Design review of a minibinder against UPF0235 protein BDK89_1809

The target is the UPF0235 protein BDK89_1809 from Actinomycetota.

Target sequence: MARLVVRVRPGARRSGFTGWYGDHPKLAVAAPPVDGAANDECVRVIATTFGVRPRDVRLVIGAASRTKHFEIDGVDDAEVADALDRLIGAG

Starting binder sequence: SEKRALFLEAWKLMLAAYDANGDEDNDEIHDVLYEIVEAYEDPGKSVADVKKILAKFKKVVARN

Here is the predicted structure of the unmutated complex.
């Protein structure tokens, strides 16, 4: 199980990890930040990025917040950090 | 609801500002947009509370 904290950029044309906002990866989502749409898109992007199923990704803090905390089953913290470094560079 | 209409106003303003400059990524605008989202989602926040944040949001958009 890994923990991931992201800064969400809502309303992007394309979803994906795009950079760093301080110590947290910035996650662009092609969805508005209401009615669960951005949260659902975050889960989808995280699952795809780290090779797990959507059910393995849980939003645990920040449902209405720009800073969102996820738990991810099937990967560890080192694997998540390594994947982010390859995708968007070391923070 | 009236809180939702206020959020939609902010959302449309942000998208219009980005349309002129492409798919712009502005953290100051996004931070205040999420203040509106939090107030919209909070049943303890009034329409007046959301209106105050919307006024702040409009100033942020205008200066960015």
């Amino acid at each position: 199980m890994a923990r991931l904290v992201v800064r969400v950029r809502p309303g992007a044309r394309r979803s994906g990890f795009t950079g760093w906002y301080g110590d947290h990866p910035k996650l662009a989502v092609a969805a508005p930040p209401v009615d669960g749409a951005a949260n659902d898109e975050c889960v989808r992007v995280i699952a795809t990025t780290f090779g797990v199923r959507p059910r393995d990704v849980r939003l645990v803090i920040g449902a209405a917040s720009r800073t969102k905390h996820f738990e991810i089953d099937g990967v560890d913290d080192a694997e998540v950090a390594d994947a982010l470094d390859r995708l968007i560079g070391a923070g | 609801s009236e809180k939702r209409a206020l959020f939609l106003e902010a959302w449309k303003l942000m998208l219009a500002a980005y349309d002129a400059n492409g798919d712009e990524d502005n953290d100051e605008i996004h931070d205040v947009l999420y203040e509106i989202v939090e107030a919209y989602e909070d049943p303890g926040k009034s329409v007046a509370d959301v209106k105050k944040i919307l006024a702040k949001f409009k100033k942020v958009v205008a200066r960015n």

Nothing here rests on measurement: every structure and every outcome is a computed prediction.

Candidate 1 makes the mutations E24Y, D27I and V37D in the template, meaning the best binder so far, here the starting design. It is predicted to bind much more weakly, and the model cannot place it reliably. In the template, binder loop residue E24 makes a backbone hydrogen bond to target R9. On helix 2, D27 forms salt bridges with target K26 and R66, and V37 rests against target P33 and A64. Removing a paired charge and putting a new charge into a nonpolar contact could both be costly.

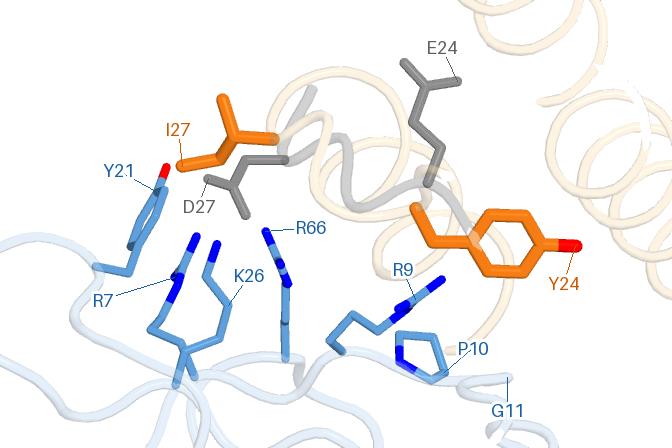
E24Y and D27I laid onto the template's pose near target R9, Y21, K26 and R66, with old side chains in gray, new ones in orange and target residues in blue. Dashes in these pictures mark polar contacts in a single prediction; the description keeps to bonds found in a majority of the models.

Candidate 2, with Y18F and D27R, underperforms in silico. Binder D27 lies against target Y21 and pairs with target K26 and R66, whereas arginine only grazes Y21 and R66, probably because a positive side chain suits this basic patch poorly. The salt bridge from binder D31 to target R7 also goes. On helix 1, Y18F gives up only a faint contact with target R9.

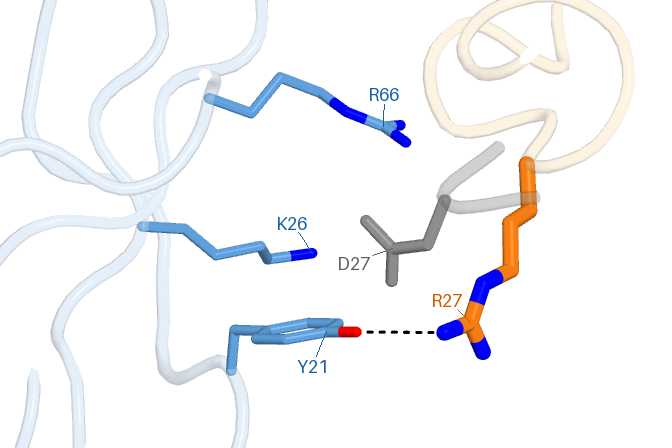
D27R with target Y21, K26 and R66.

Candidate 3 combines W11V, D23H and Y34I, and the predicted effect is strongly negative. No dependable bound structure emerges. In the template, W11 on helix 1 covers target P10, G11, P32 and P33, while Y34 on helix 2 spans target P10, P33 and A64 through R66. Aromatic rings stack well on prolines, and smaller branched side chains probably cannot cover the same surface. Binder D23 has no stable contact to lose.

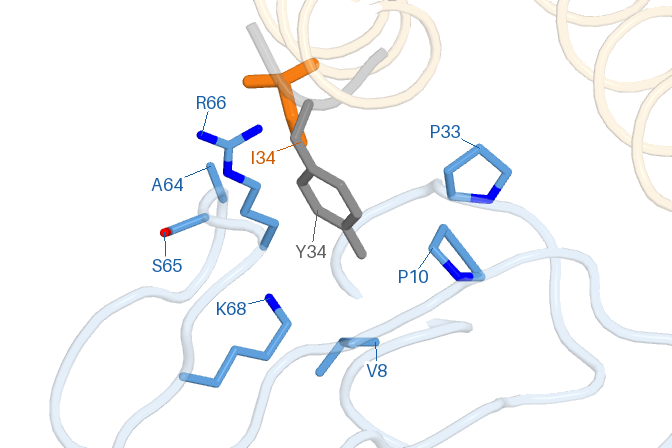
Y34I among target P10, P33, A64, S65 and R66.

With G22Q and D27W, candidate 4 is less likely to bind, by the model. Its placement is uncertain, so only the old contacts offer a clue: tryptophan cannot replace the salt bridges from binder D27 to target K26 and R66. Binder G22 makes no lasting contact, though replacing a glycine may strain the loop.

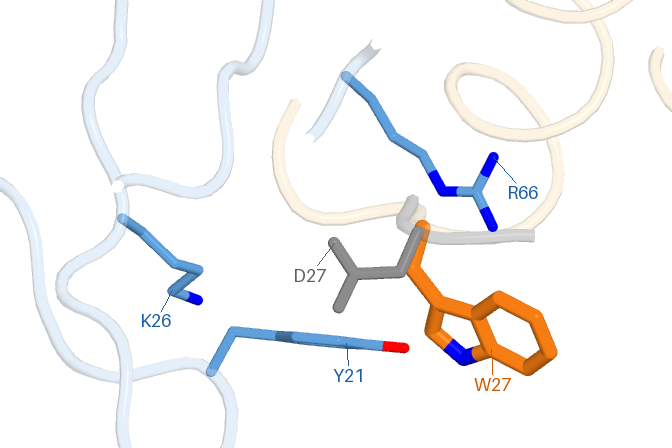
D27W with target Y21, K26 and R66.

Candidate 5 carries D31I and E41H, both on helix 2, and is predicted to bind more weakly. Binder D31 pairs with target R7 and R66, while isoleucine merely brushes R66, and nearby binder D27 loses its hold on target Y21 and K26. Histidine at position 41 shifts that contact from target A64 to V34. The lost charge pairing seems the likelier cause.

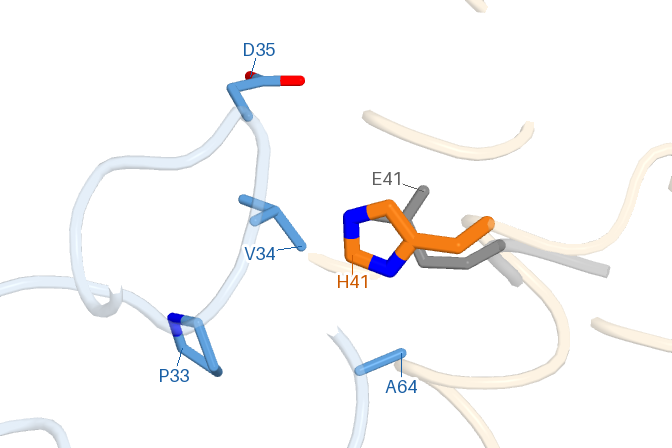
E41H near target P33, V34, D35 and A64.

Candidate 6 introduces D23N, L33F and V37S and underperforms by a wide margin in silico. The model finds no convincing way to seat it. Serine is a small, polar substitute for binder V37 against target P33 and A64, and phenylalanine may crowd a spot where binder L33 only skims target P10 and P33. Neither effect can be separated from the loop mutation.

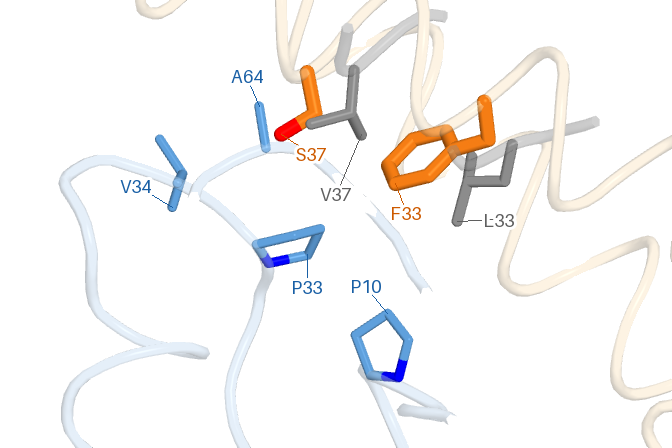
V37S and L33F near target P10, P33, V34 and A64.

For candidate 7, R4N and E38M, the predicted effect is large and negative. The binding mode is unresolved. In the template, R4 near the start of helix 1 forms a salt bridge with target D35, and E38 on helix 2 lies against target A64 and S65. Both mutations remove a charge from the interface, but the old contacts do not show which matters more.

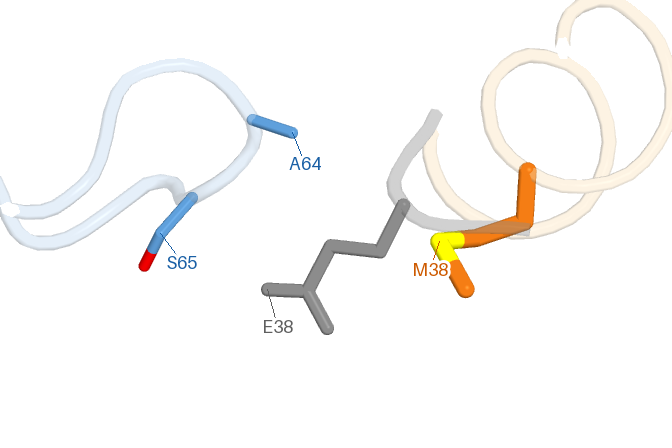
E38M beside target A64 and S65.

Candidate 8 brings together Y18T, D23G and H30I and is predicted to bind much more tightly. On helix 2, binder H30 touches target R9, P10 and R66 and hydrogen bonds to R66; isoleucine keeps only the packing against R66. Binder T18 and G23 just reach target R9. The binder trades the backbone hydrogen bond between E24 and target R9 for a salt bridge from D25, while its V37 gains target V34 and its Y40 gains target D35. A flexible glycine, or the room left by the histidine or tyrosine, may let the binder settle better, but no single mutation can take the credit. All three are carried forward in the new template.

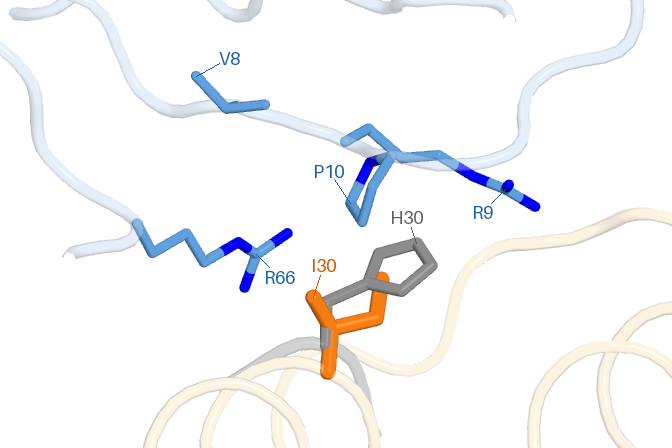
H30I with target V8, R9, P10 and R66.

Candidate 9 adds I30E, E38Q and E41Y, and by the model it is far less likely to bind. Binder E30 gains a salt bridge with target R66, and binder Y41 reaches target V34 and the backbone of G36. Against that, Q38 lacks the hydrogen bond that binder E38 now makes to target S65. The binder also loses the D25 salt bridge to target R9 and the packing of V37 and Y40 on target V34 and D35. The new contacts appear to displace more useful ones.

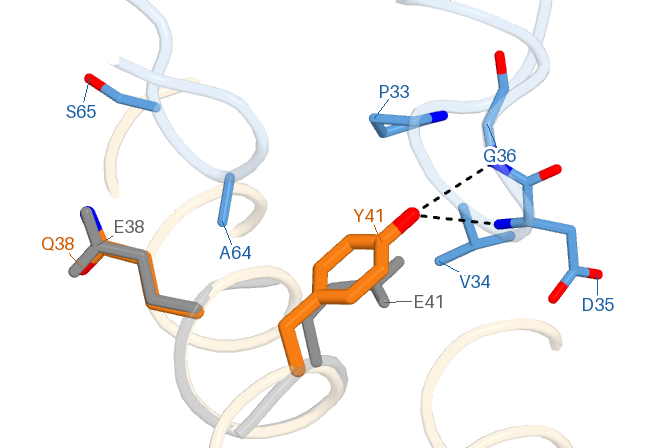
E41Y and E38Q near target V34, D35, G36, A64 and S65.

F7I, D27L and D31Q make up candidate 10, which is predicted to bind far more weakly. It has no trustworthy pose. The binder gives up the acids that pair with target R7 and R66, along with the helix 1 ring that lies on target P33 and V34, so polar and nonpolar contacts probably suffer together.

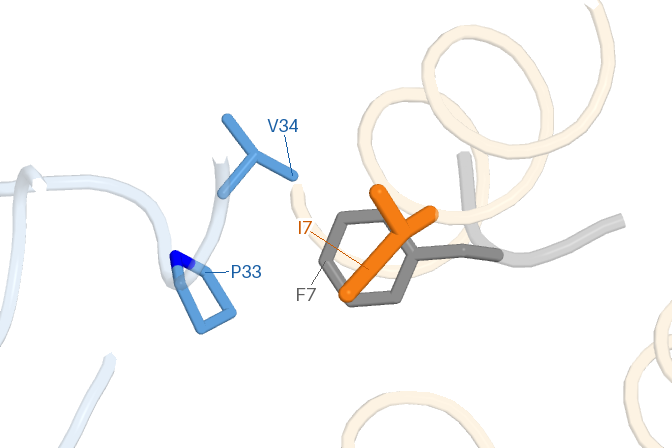
F7I beside target P33 and V34.

Candidate 11, with D25E and D27E, performs about as well as the template in silico and is not carried forward. Binder E25 retains the salt bridges to target R9 and K26. Binder E27 leaves target Y21 but pairs with target R7 and K26 as well as R66. Charge seems to matter more here than side chain length, and the added pairing brings no evident benefit.

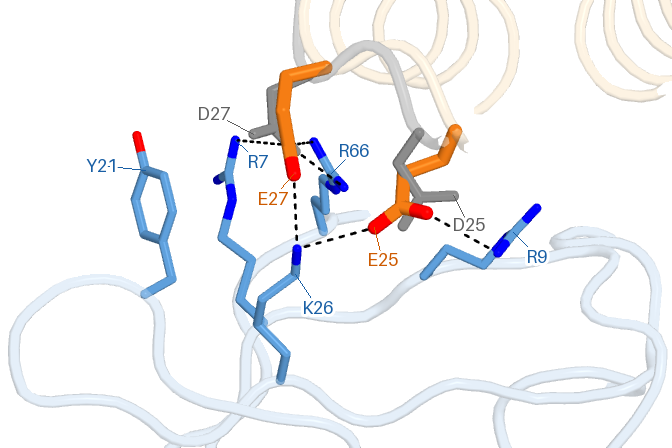
D27E and D25E with target R7, R9, Y21, K26 and R66.

The predicted effect of D25W, I30K and V37F in candidate 12 is strongly negative. The model does not settle on a complex. Tryptophan removes the acid facing target R9 and K26, lysine puts a positive charge beside target R66, and phenylalanine may be too large for the space that valine fills among target P33, V34 and A64. Any of these could be responsible.

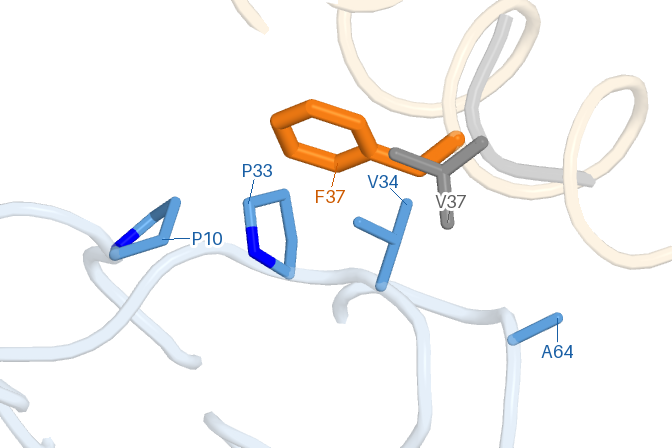
V37F laid onto the template's pose near target P10, P33, V34 and A64.

Candidate 13 pairs E38Q with Y40H and underperforms in silico. Binder Y40, late in helix 2, lies against target V34 and D35 and hydrogen bonds to D35, whereas the shorter histidine hardly reaches V34. Binder Q38 hydrogen bonds to the backbone of target A64 in place of S65. Binder V37 also leaves target V34, suggesting a looser hold on this target loop.

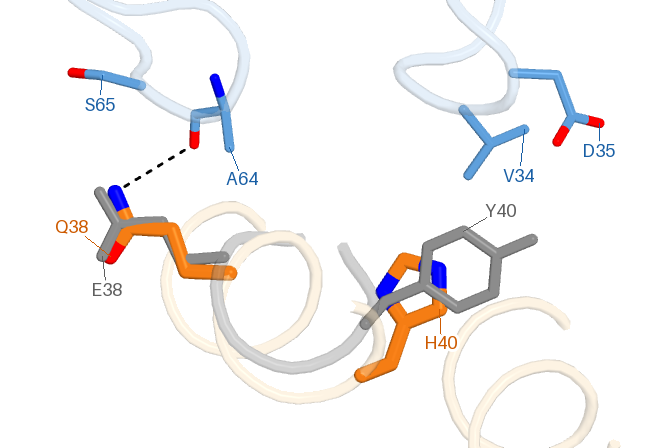
E38Q and Y40H with target V34, D35, A64 and S65.

Candidate 14, carrying R4K, F7M and Y40A, is predicted to bind more weakly. Lysine preserves the salt bridge to target D35, but methionine keeps target V34 without P33, and alanine loses the contacts of binder Y40 altogether. Binder L8 picks up target V34, apparently too little to replace the aromatic rings.

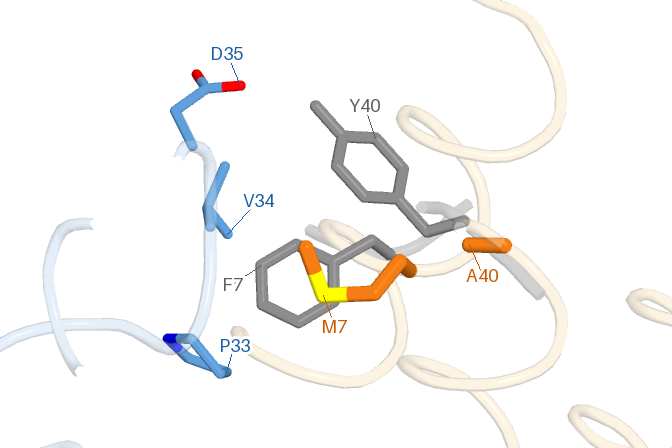
F7M and Y40A near target P33, V34 and D35.

With E41Y and V60A, candidate 15 underperforms heavily in silico. Binder E41 hydrogen bonds to the backbone of target D35, close to that residue's like charge. Tyrosine removes the repulsion, keeps the bond and adds target V34, yet binder V37 loses target V34 and binder Y40 loses target D35. Similar losses accompany E41Y in candidate 9, so the ring may displace its neighbours. V60A, on helix 3 and without a stable target contact, could also loosen the binder's fold.

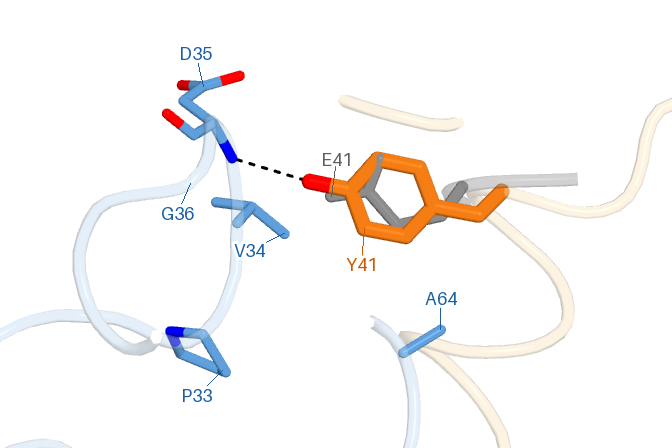
E41Y among target P33, V34, D35, G36 and A64.

Candidate 16 makes F7D and E38D and is much less likely to bind, by the model. Its position on the target is uncertain. Aspartate at binder position 7 would put a charge against nonpolar target P33 and V34, and the shorter acid at position 38 may fall short of target S65.

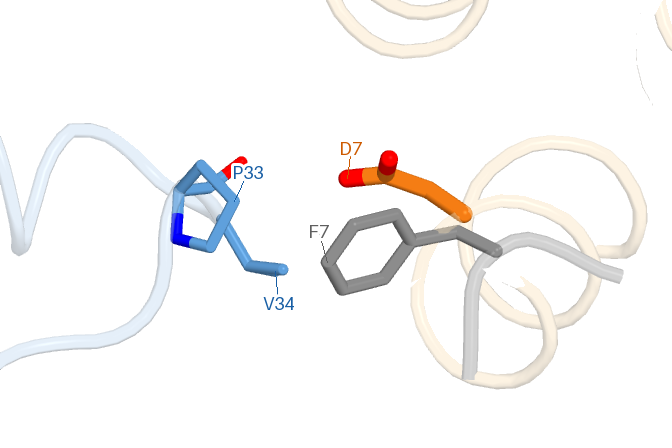
F7D beside target P33 and V34.

Candidate 17 combines D27E, Y34I and E38Q, with a strongly negative predicted effect. Binder I34 retains target P33 and R66 but loses P10, A64 and S65, and binder W11 also slips off target P10. Binder E27 pairs as it does in the neutral candidate 11, while Q38 again turns to the backbone of target A64. Losing the tyrosine is the likeliest explanation, although E38Q may contribute.

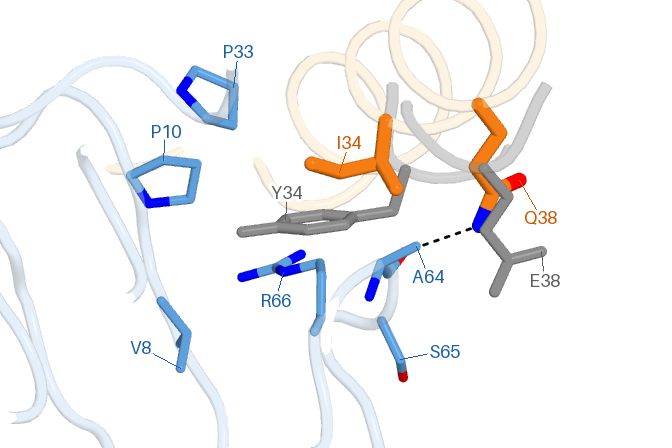
Y34I and E38Q with target P10, P33, A64, S65 and R66.

Candidate 18, with R4K and D25L, is predicted to bind more weakly. Binder K4 again holds the salt bridge to target D35. Leucine, however, cannot pair with target R9 and K26 and only grazes R9, and farther away binder V37 and Y40 lose target V34 and D35, respectively. The missing loop acid is the more plausible cause.

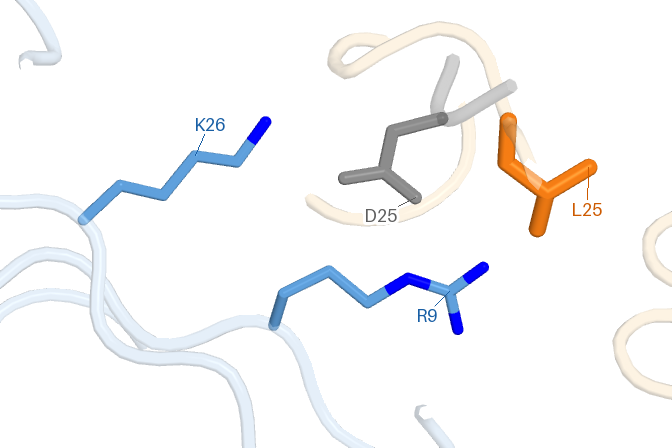
D25L with target R9 and K26.

Candidate 19 places R4Y and M14F on helix 1 and outperforms the template in silico. Tyrosine exchanges the salt bridge to target D35 for glancing contact with target V34 and D35. Binder M14 skims target P10, and phenylalanine similarly skims target R9 and P10. These contacts do not explain the gain; better packing within the binder is one possibility. Both mutations are kept.

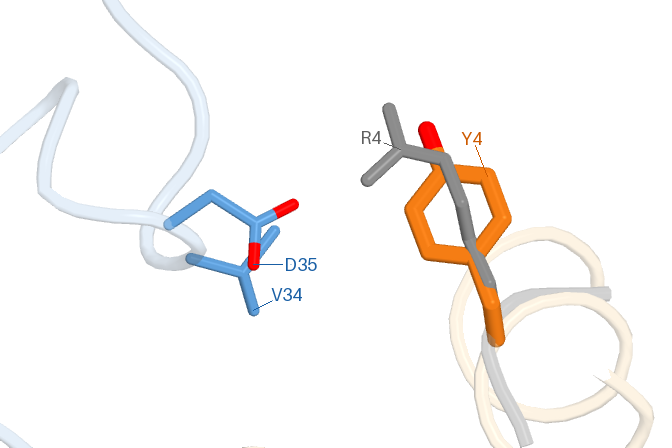
R4Y near target V34 and D35.

Candidate 19 is the best design overall. It differs from the start by R4Y, M14F, Y18T, D23G and H30I, is predicted to bind much more tightly than the start, and has a confidently modelled interface.

Final binder sequence: SEKYALFLEAWKLFLAATDANGGEDNDEIIDVLYEIVEAYEDPGKSVADVKKILAKFKKVVARN

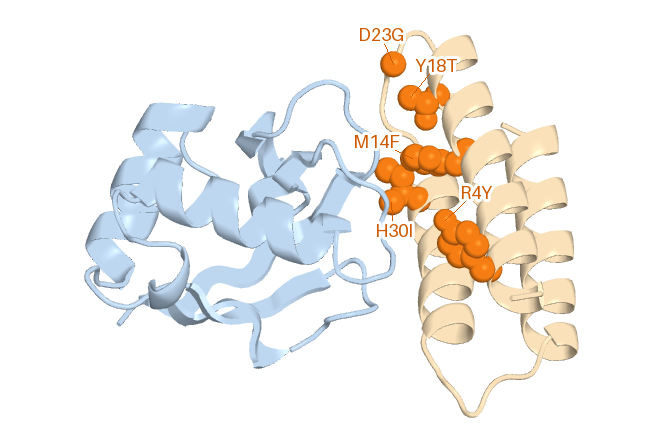
The final complex, with the target in pale blue, the binder in pale orange and the side chains that differ from the start as orange spheres.

The predictions favor a binder that meets the target's proline-rich loops with aromatic rings and its basic patch with acids. Since every candidate changes several residues, the preferences at single positions are inferences. Binder F7, W11 and Y34 cover the surface around target P10 and P33, with a compact, nonpolar V37 among target P33, V34 and A64. Binder Y40 supplies a ring and a hydrogen bond at target V34 and D35, and glutamates at 38 and 41 reach target S65 and the backbone of target D35. Binder positions 25, 27 and 31 call for acids facing target R7, R9, K26 and R66, with glutamate tolerated at 25 and 27. Binder I30 is favored together with T18 and G23, as is Y4 together with F14.

The predictions argue against shrinking the interface aromatics, neutralizing or reversing the acids, charging position 30, or making position 37 polar or bulky. They also disfavor candidates that replace E38 or put tyrosine at 41, where new contacts come with the loss of those made by binder V37 and Y40 on target V34 and D35.